The target is the PRC barrel domain of ribosome maturation factor RimM from Francisella tularensis subsp. tularensis.

Target sequence: EDEVYFKDLIGCSVKNINNDSFGVVVDIIETDANEVLVCKEDNSEYLIPYVKQYIVSEDLNSKKIVVDWEYDY

Starting minibinder sequence: NKKKKKKRKRKKRNSRYRLSFVSPRILRKLKKQFQKLIRKELKSGNPGERKEIIKEFQDVLQEIEEALKALKS

Every structure and binding effect described here is a computational prediction, not a measurement.

## Variant 1: Lys9Val/Ile26Arg

What is the effect of Lys9Val/Ile26Arg on binding?

Prediction: Positive, relative to the starting design.

Ile26, in the binder's first helix, only grazes target Ile29 and Glu45. Arginine lies against target Ile29 and Val38 and forms salt bridges with Asp27 and Glu45, while binder Arg25 loses its own bridge to Glu45. Binder loop position 9 makes no lasting contact before or after. The contact changes centre on position 26, but the edits arrive together, so neither can claim the credit. Both are carried forward in the current lead.

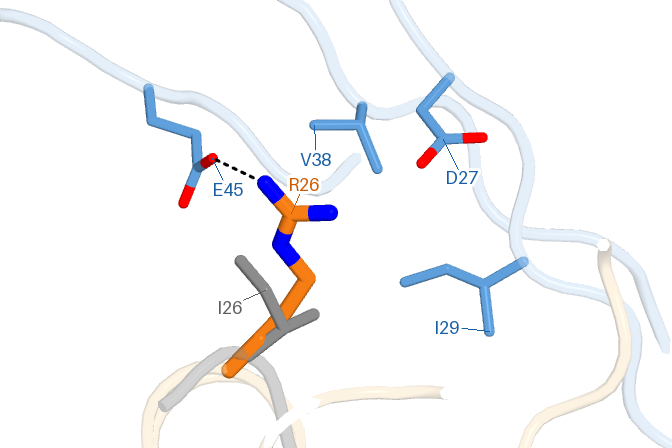
Ile26Arg beside target Asp27, Ile29, Val38 and Glu45, with the old side chain gray, the new one orange and target residues blue. Only one of the repeated predictions is pictured each time, with dashes for its possible hydrogen bonds; the text goes by what most predictions agree on, which may be fewer bonds.

## Variant 2: Val60Ser

Would you call Val60Ser a gain or a loss for binding?

Prediction: Seemingly a gain.

Val60, in the binder's second helix, rests against target Thr31. Serine keeps that contact and adds hydrogen bonds to target Thr31 and Asn34, which suggests that a small hydroxyl suits this polar loop better than a branched hydrocarbon. The binder also shifts: its Phe34 and Glu56 reach target Asn34, its Arg50 meets target Gln53, and its Tyr17 leaves target Ile10. The benefit may come partly from this resettling. This variant becomes the current lead.

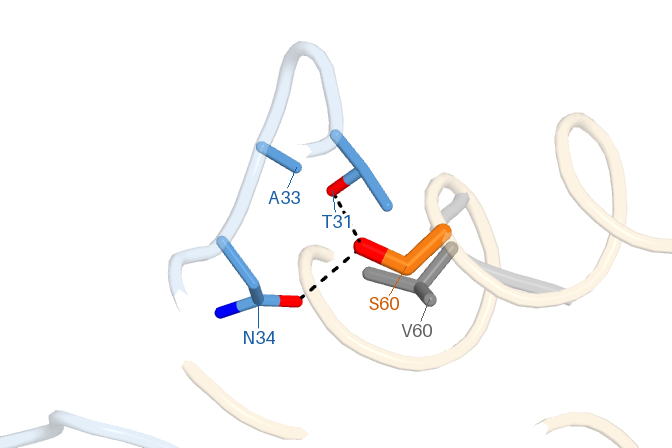
Val60Ser with target Thr31, Ala33 and Asn34.

## Variant 3: Gln33Glu

Would Gln33Glu count as an affinity-maturing edit?

Prediction: No, it erodes modelled affinity.

Gln33, in the binder's first helix, leans on target Trp69. Glutamate exchanges that contact for a hydrogen bond to target Tyr73. Binder Leu37 also reaches Tyr73, but binder Lys36 loses its hydrogen bond to the backbone of target Asp72. A negative charge may be unwelcome near this acidic end of the target. The current lead keeps glutamine.

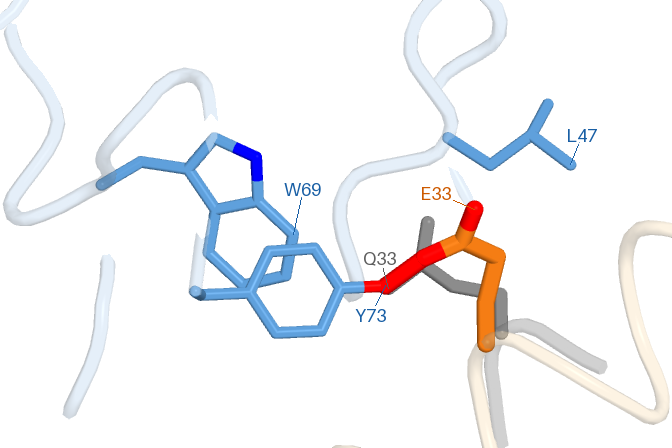
Gln33Glu with target Leu47, Trp69 and Tyr73.

## Variant 4: Gln33Leu

What does Gln33Leu do to binding?

Prediction: Negative.

Where the binder's glutamine touches target Trp69, leucine also reaches Leu47 and Pro49. Binder Leu37 gains target Tyr73 and binder Ile53 gains target Val51, while binder Arg50 loses target Gln53. Added hydrophobic contact would ordinarily look attractive, so the contacts do not readily explain the result. Taken with Gln33Glu, it suggests that this site prefers a side chain that is polar but uncharged. The edit is dropped.

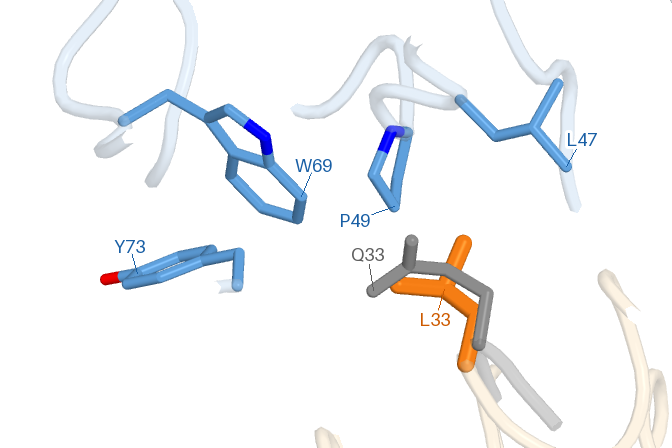
Gln33Leu with target Leu47, Pro49, Trp69 and Tyr73.

## Variant 5: Glu63Gln/Ser73Gln

Is Glu63Gln/Ser73Gln a gain or a loss for binding, in your view?

Prediction: Seemingly neither; a wash.

Glu63, in the binder's second helix, touches target Thr31 and hydrogen-bonds to the backbone of Asp32, close to that residue's negative charge. Glutamine keeps these contacts, removes the like-charge pairing and settles against Asp32. Binder position 73 stays clear of any steady contact. Elsewhere, binder Ile53 gains target Val51 and binder Arg18 loses target Glu30. Relieving the apparent repulsion brings no net benefit here, and neither edit is kept.

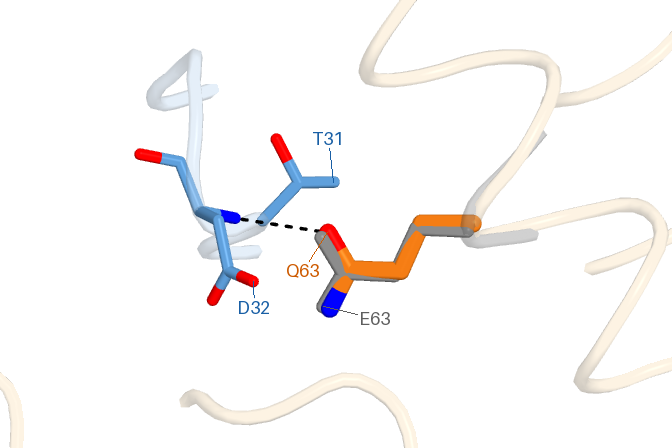
Glu63Gln with target Thr31 and Asp32.

## Variant 6: Lys2Phe/Glu63Gln

Does Lys2Phe/Glu63Gln mature affinity?

Prediction: No, computed affinity stays flat.

Lys2, in the binder's N-terminal loop, has no stable partner, whereas phenylalanine lies against target Lys52. Binder Gln63 again holds target Thr31 and Asp32, and binder Ile53 again meets target Val51. A contact from a presumably flexible tail may repay little more than the cost of holding that tail still. The current lead stands.

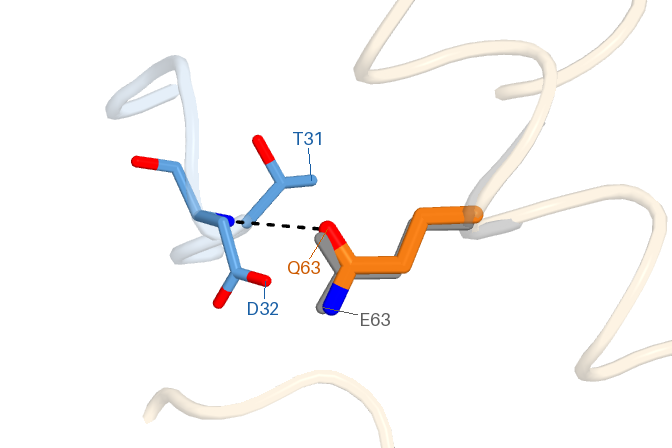
Glu63Gln beside target Thr31 and Asp32.

## Variant 7: Asp59Asn

How does Asp59Asn affect binding?

Prediction: Neutral.

Asp59, in the binder's second helix, only brushes target Ala33, and asparagine does the same. The edit removes a charge while roughly preserving shape, and that charge appears to matter little at the rim of the interface. Aspartate stays.

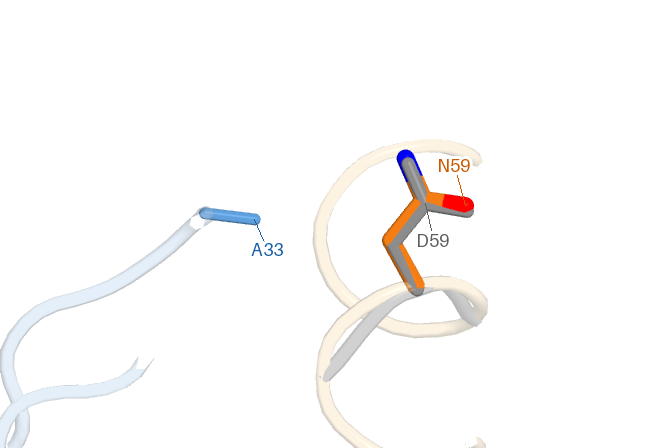
Asp59Asn with target Ala33.

## Variant 8: Gln33Leu/Glu56Asp

Would you judge Gln33Leu/Glu56Asp a gain or a loss for binding?

Prediction: Seemingly a loss.

Binder Leu33 again spreads across target Leu47, Pro49 and Trp69. In the binder's second helix, shortening Glu56 to aspartate preserves contact with target Ala33 but loses the hydrogen bond to Asn34, plausibly for lack of reach. A salt bridge also appears between binder Lys5 and target Glu35. Since Gln33Leu is unfavorable alone, we cannot tell whether Glu56Asp adds a cost. Neither is carried forward.

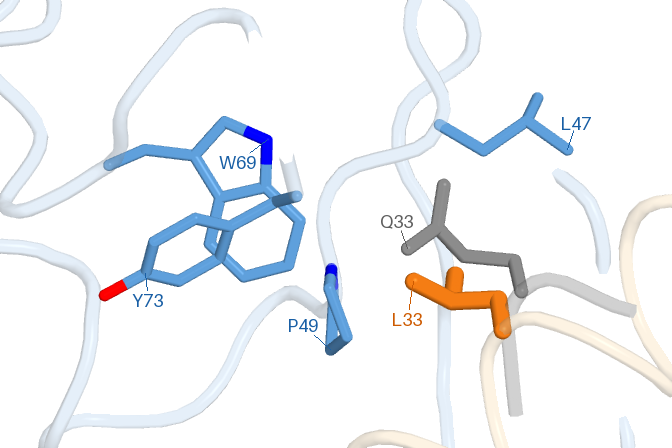
Gln33Leu beside target Leu47, Pro49, Trp69 and Tyr73.

## Variant 9: Leu30Trp/Ser60Asp

Would Leu30Trp/Ser60Asp be considered affinity-maturing?

Prediction: No, it severely erodes modelled affinity.

Leu30, in the binder's first helix, sits on a hydrophobic patch formed by target Ile29, Val36 and Leu47. Tryptophan touches these and Thr31 as well. Binder Asp60 retains serine's hydrogen bonds to target Thr31 and Asn34. However, the binder shifts, its Tyr17 losing target Phe6 and Ile28, and its Lys29 losing target Leu47.

The bulky ring may displace the binder, or the new charge may sit poorly by the loop carrying target Asp32; this pair cannot separate those explanations. Both edits are discarded.

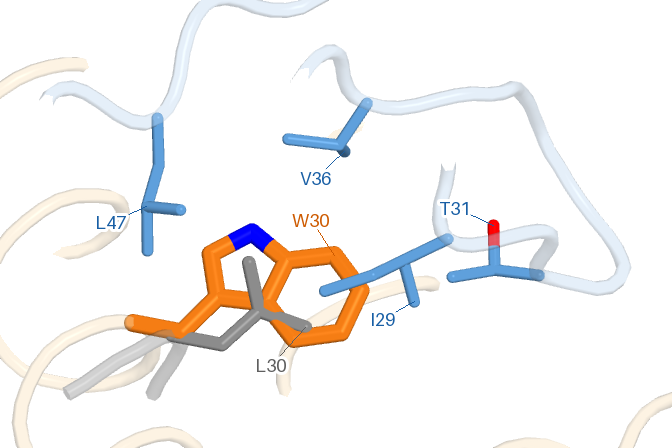
Leu30Trp with target Ile29, Thr31, Val36 and Leu47.

## Variant 10: Lys3Thr

What verdict describes the effect of Lys3Thr on binding?

Prediction: Neutral.

Neither lysine nor threonine at this position in the binder's N-terminal loop holds a persistent contact with the target. With nothing made or broken, the edit probably has little to act on. The current lead is unchanged.

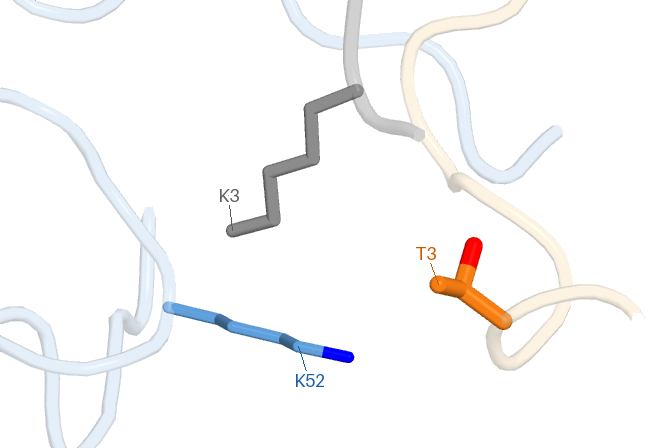
Lys3Thr with target Lys52, the old binder superimposed on the new pose.

## Variant 11: Glu41Phe

Do you expect Glu41Phe to be a gain or a loss for binding?

Prediction: Seemingly a loss.

Glu41, in the binder's first helix, hydrogen-bonds to target Tyr54. Phenylalanine rests against target Gln53 and Tyr54 but cannot supply that bond. Binder Ile53 gains target Val51, yet binder Arg50 loses Gln53, and binder Tyr17 loses both its contact with target Phe6 and its backbone hydrogen bond to Glu30. The polar link may help position the binder in a way that ring contact cannot. Glutamate stays.

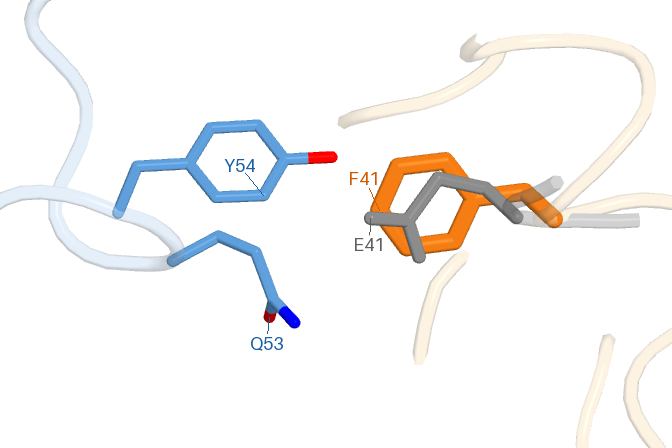
Glu41Phe with target Gln53 and Tyr54.

## Variant 12: Lys12Ser/Lys29Arg

Is Lys12Ser/Lys29Arg an affinity-maturing pair?

Prediction: No, expected affinity stays level.

Lys29, in the binder's first helix, forms a salt bridge with target Glu45, hydrogen-bonds to its backbone and touches Leu47. Arginine reproduces all this and also lies along Glu45, so either long, positive side chain seems to serve. In the binder's loop, Lys12 has no regular partner and serine merely skims target Glu30. Neither edit is adopted.

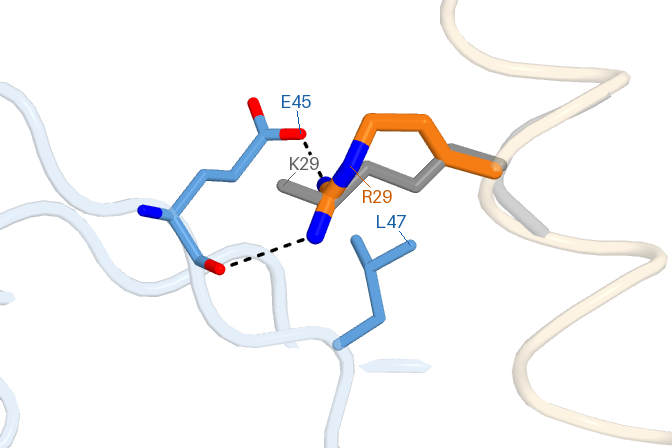
Lys29Arg with target Glu45 and Leu47.

## Variant 13: Lys5Arg/Gln33Leu

What is the effect of Lys5Arg/Gln33Leu on binding?

Prediction: Negative.

Binder loop position 5 makes no sustained contact as lysine or arginine. Binder Leu33 once more adds target Leu47 and Pro49 to its Trp69 contact, while binder Arg50 loses target Gln53 and binder Phe57 loses target Val51. Gln33Leu is the likelier cause, because it also falls behind on its own. The current lead holds.

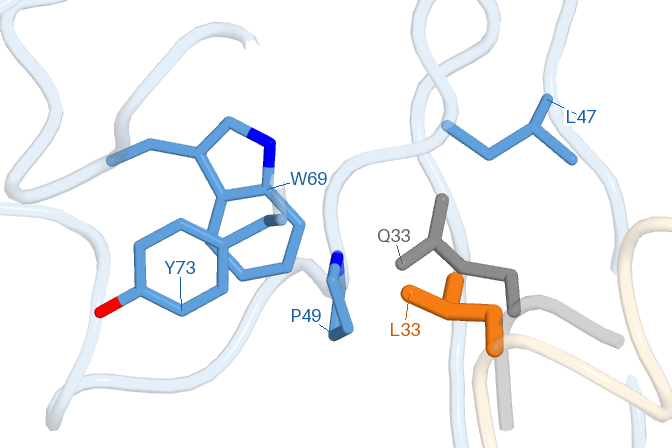
Gln33Leu alongside target Leu47, Pro49, Trp69 and Tyr73.

## Variant 14: Leu19Ile

Would you say binding gains or loses from Leu19Ile?

Prediction: Seemingly neither; it comes out about even.

Binder Leu19, in a loop, makes a backbone-to-backbone hydrogen bond with target Glu30 and nestles against Thr31. Isoleucine does both. The hydrogen bond uses no side-chain atoms, which may explain why moving a branch is tolerated. Leucine is retained.

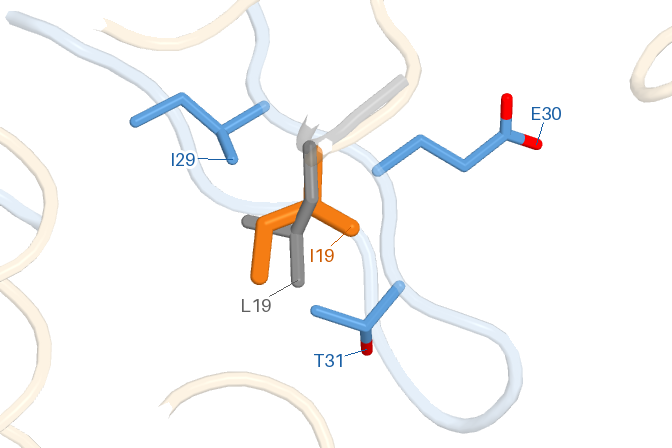
Leu19Ile with target Ile29, Glu30 and Thr31.

## Variant 15: Arg26Glu

Would Arg26Glu mature affinity?

Prediction: No, computed affinity stays flat.

Binder Arg26 bridges to target Asp27 and Glu45 and covers Ile29 and Val38, though it lies near the positive Lys40. Glutamate gives up those contacts and sits near the negative Glu45. Binder Lys29 also loses its hold on target Leu47 and the Glu45 backbone. These losses do not explain a level result, and they warn against crediting the first variant's gain to arginine's salt bridges. The current lead keeps Arg26.

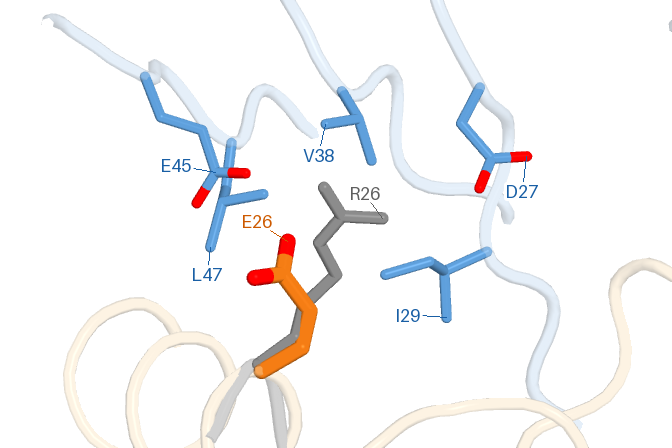
Arg26Glu with target Asp27, Ile29, Val38, Glu45 and Leu47.

## Variant 16: Lys4Phe/Glu63Gln

What does Lys4Phe/Glu63Gln do for binding?

Prediction: Neutral.

Binder Lys4 has no settled contact, while phenylalanine reaches from the N-terminal loop to target Tyr50, Val51 and Lys52. Binder Gln63 engages target Thr31 and Asp32 as before. Binder Arg16 gains a salt bridge to target Asp27, and binder Arg18 loses target Glu30. As with Lys2Phe, the cost of ordering the tail may offset its new contacts. Neither edit is kept.

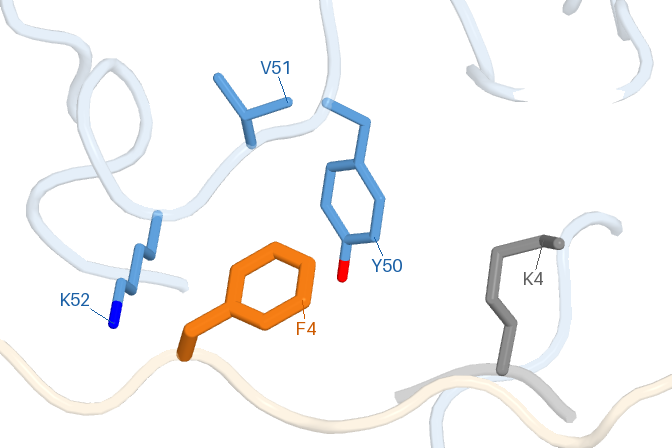
Lys4Phe with target Tyr50, Val51 and Lys52, the old binder superimposed on the new pose.

## What the target wants

The best design overall is variant 2, carrying Lys9Val/Ile26Arg/Val60Ser. It is predicted to bind better than the starting design, and its interface is modelled with confidence.

Final sequence: NKKKKKKRVRKKRNSRYRLSFVSPRRLRKLKKQFQKLIRKELKSGNPGERKEIIKEFQDSLQEIEEALKALKS

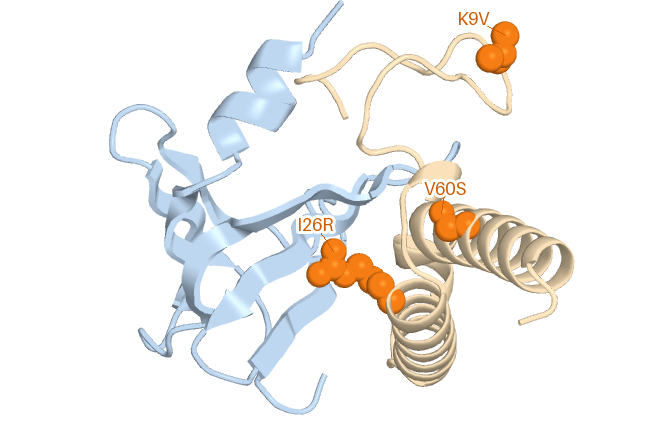
The whole final complex, with the target pale blue, the binder pale orange and the Lys9Val/Ile26Arg/Val60Ser side chains as orange spheres.

The predictions favor a hydrophobic centre with well-placed polar groups around it. Binder Leu30, Phe34, Leu37 and Phe57 cover a target surface that includes Ile29, Val36, Leu47, Pro49, Tyr54 and Trp69. Binder Tyr17 and Leu19 pair with the backbone of target Glu30, and binder Lys36 and Lys40 hold the target's C-terminal end. Of these, only positions 19 and 30 are edited, so the others' roles rest on the modelled structure alone.

Around that centre, the clearest preference is for a small hydroxyl at binder position 60, facing target Thr31 and Asn34. The predictions also favor uncharged, polar glutamine at binder position 33 and hydrogen-bonding glutamate at 41. The binder tolerates lysine or arginine at 29, leucine or isoleucine at 19, and an acid or its amide at 59 and 63. Position 26 accepts either arginine or glutamate, so a positive charge there does not appear essential.

The predictions disfavor leucine or glutamate at binder position 33, phenylalanine at 41 and, most strongly, Leu30Trp combined with Ser60Asp. Variants that add aromatic contacts from the binder's N-terminal tail bring no computed gain. Against this target, touching more surface is not enough to improve predicted binding.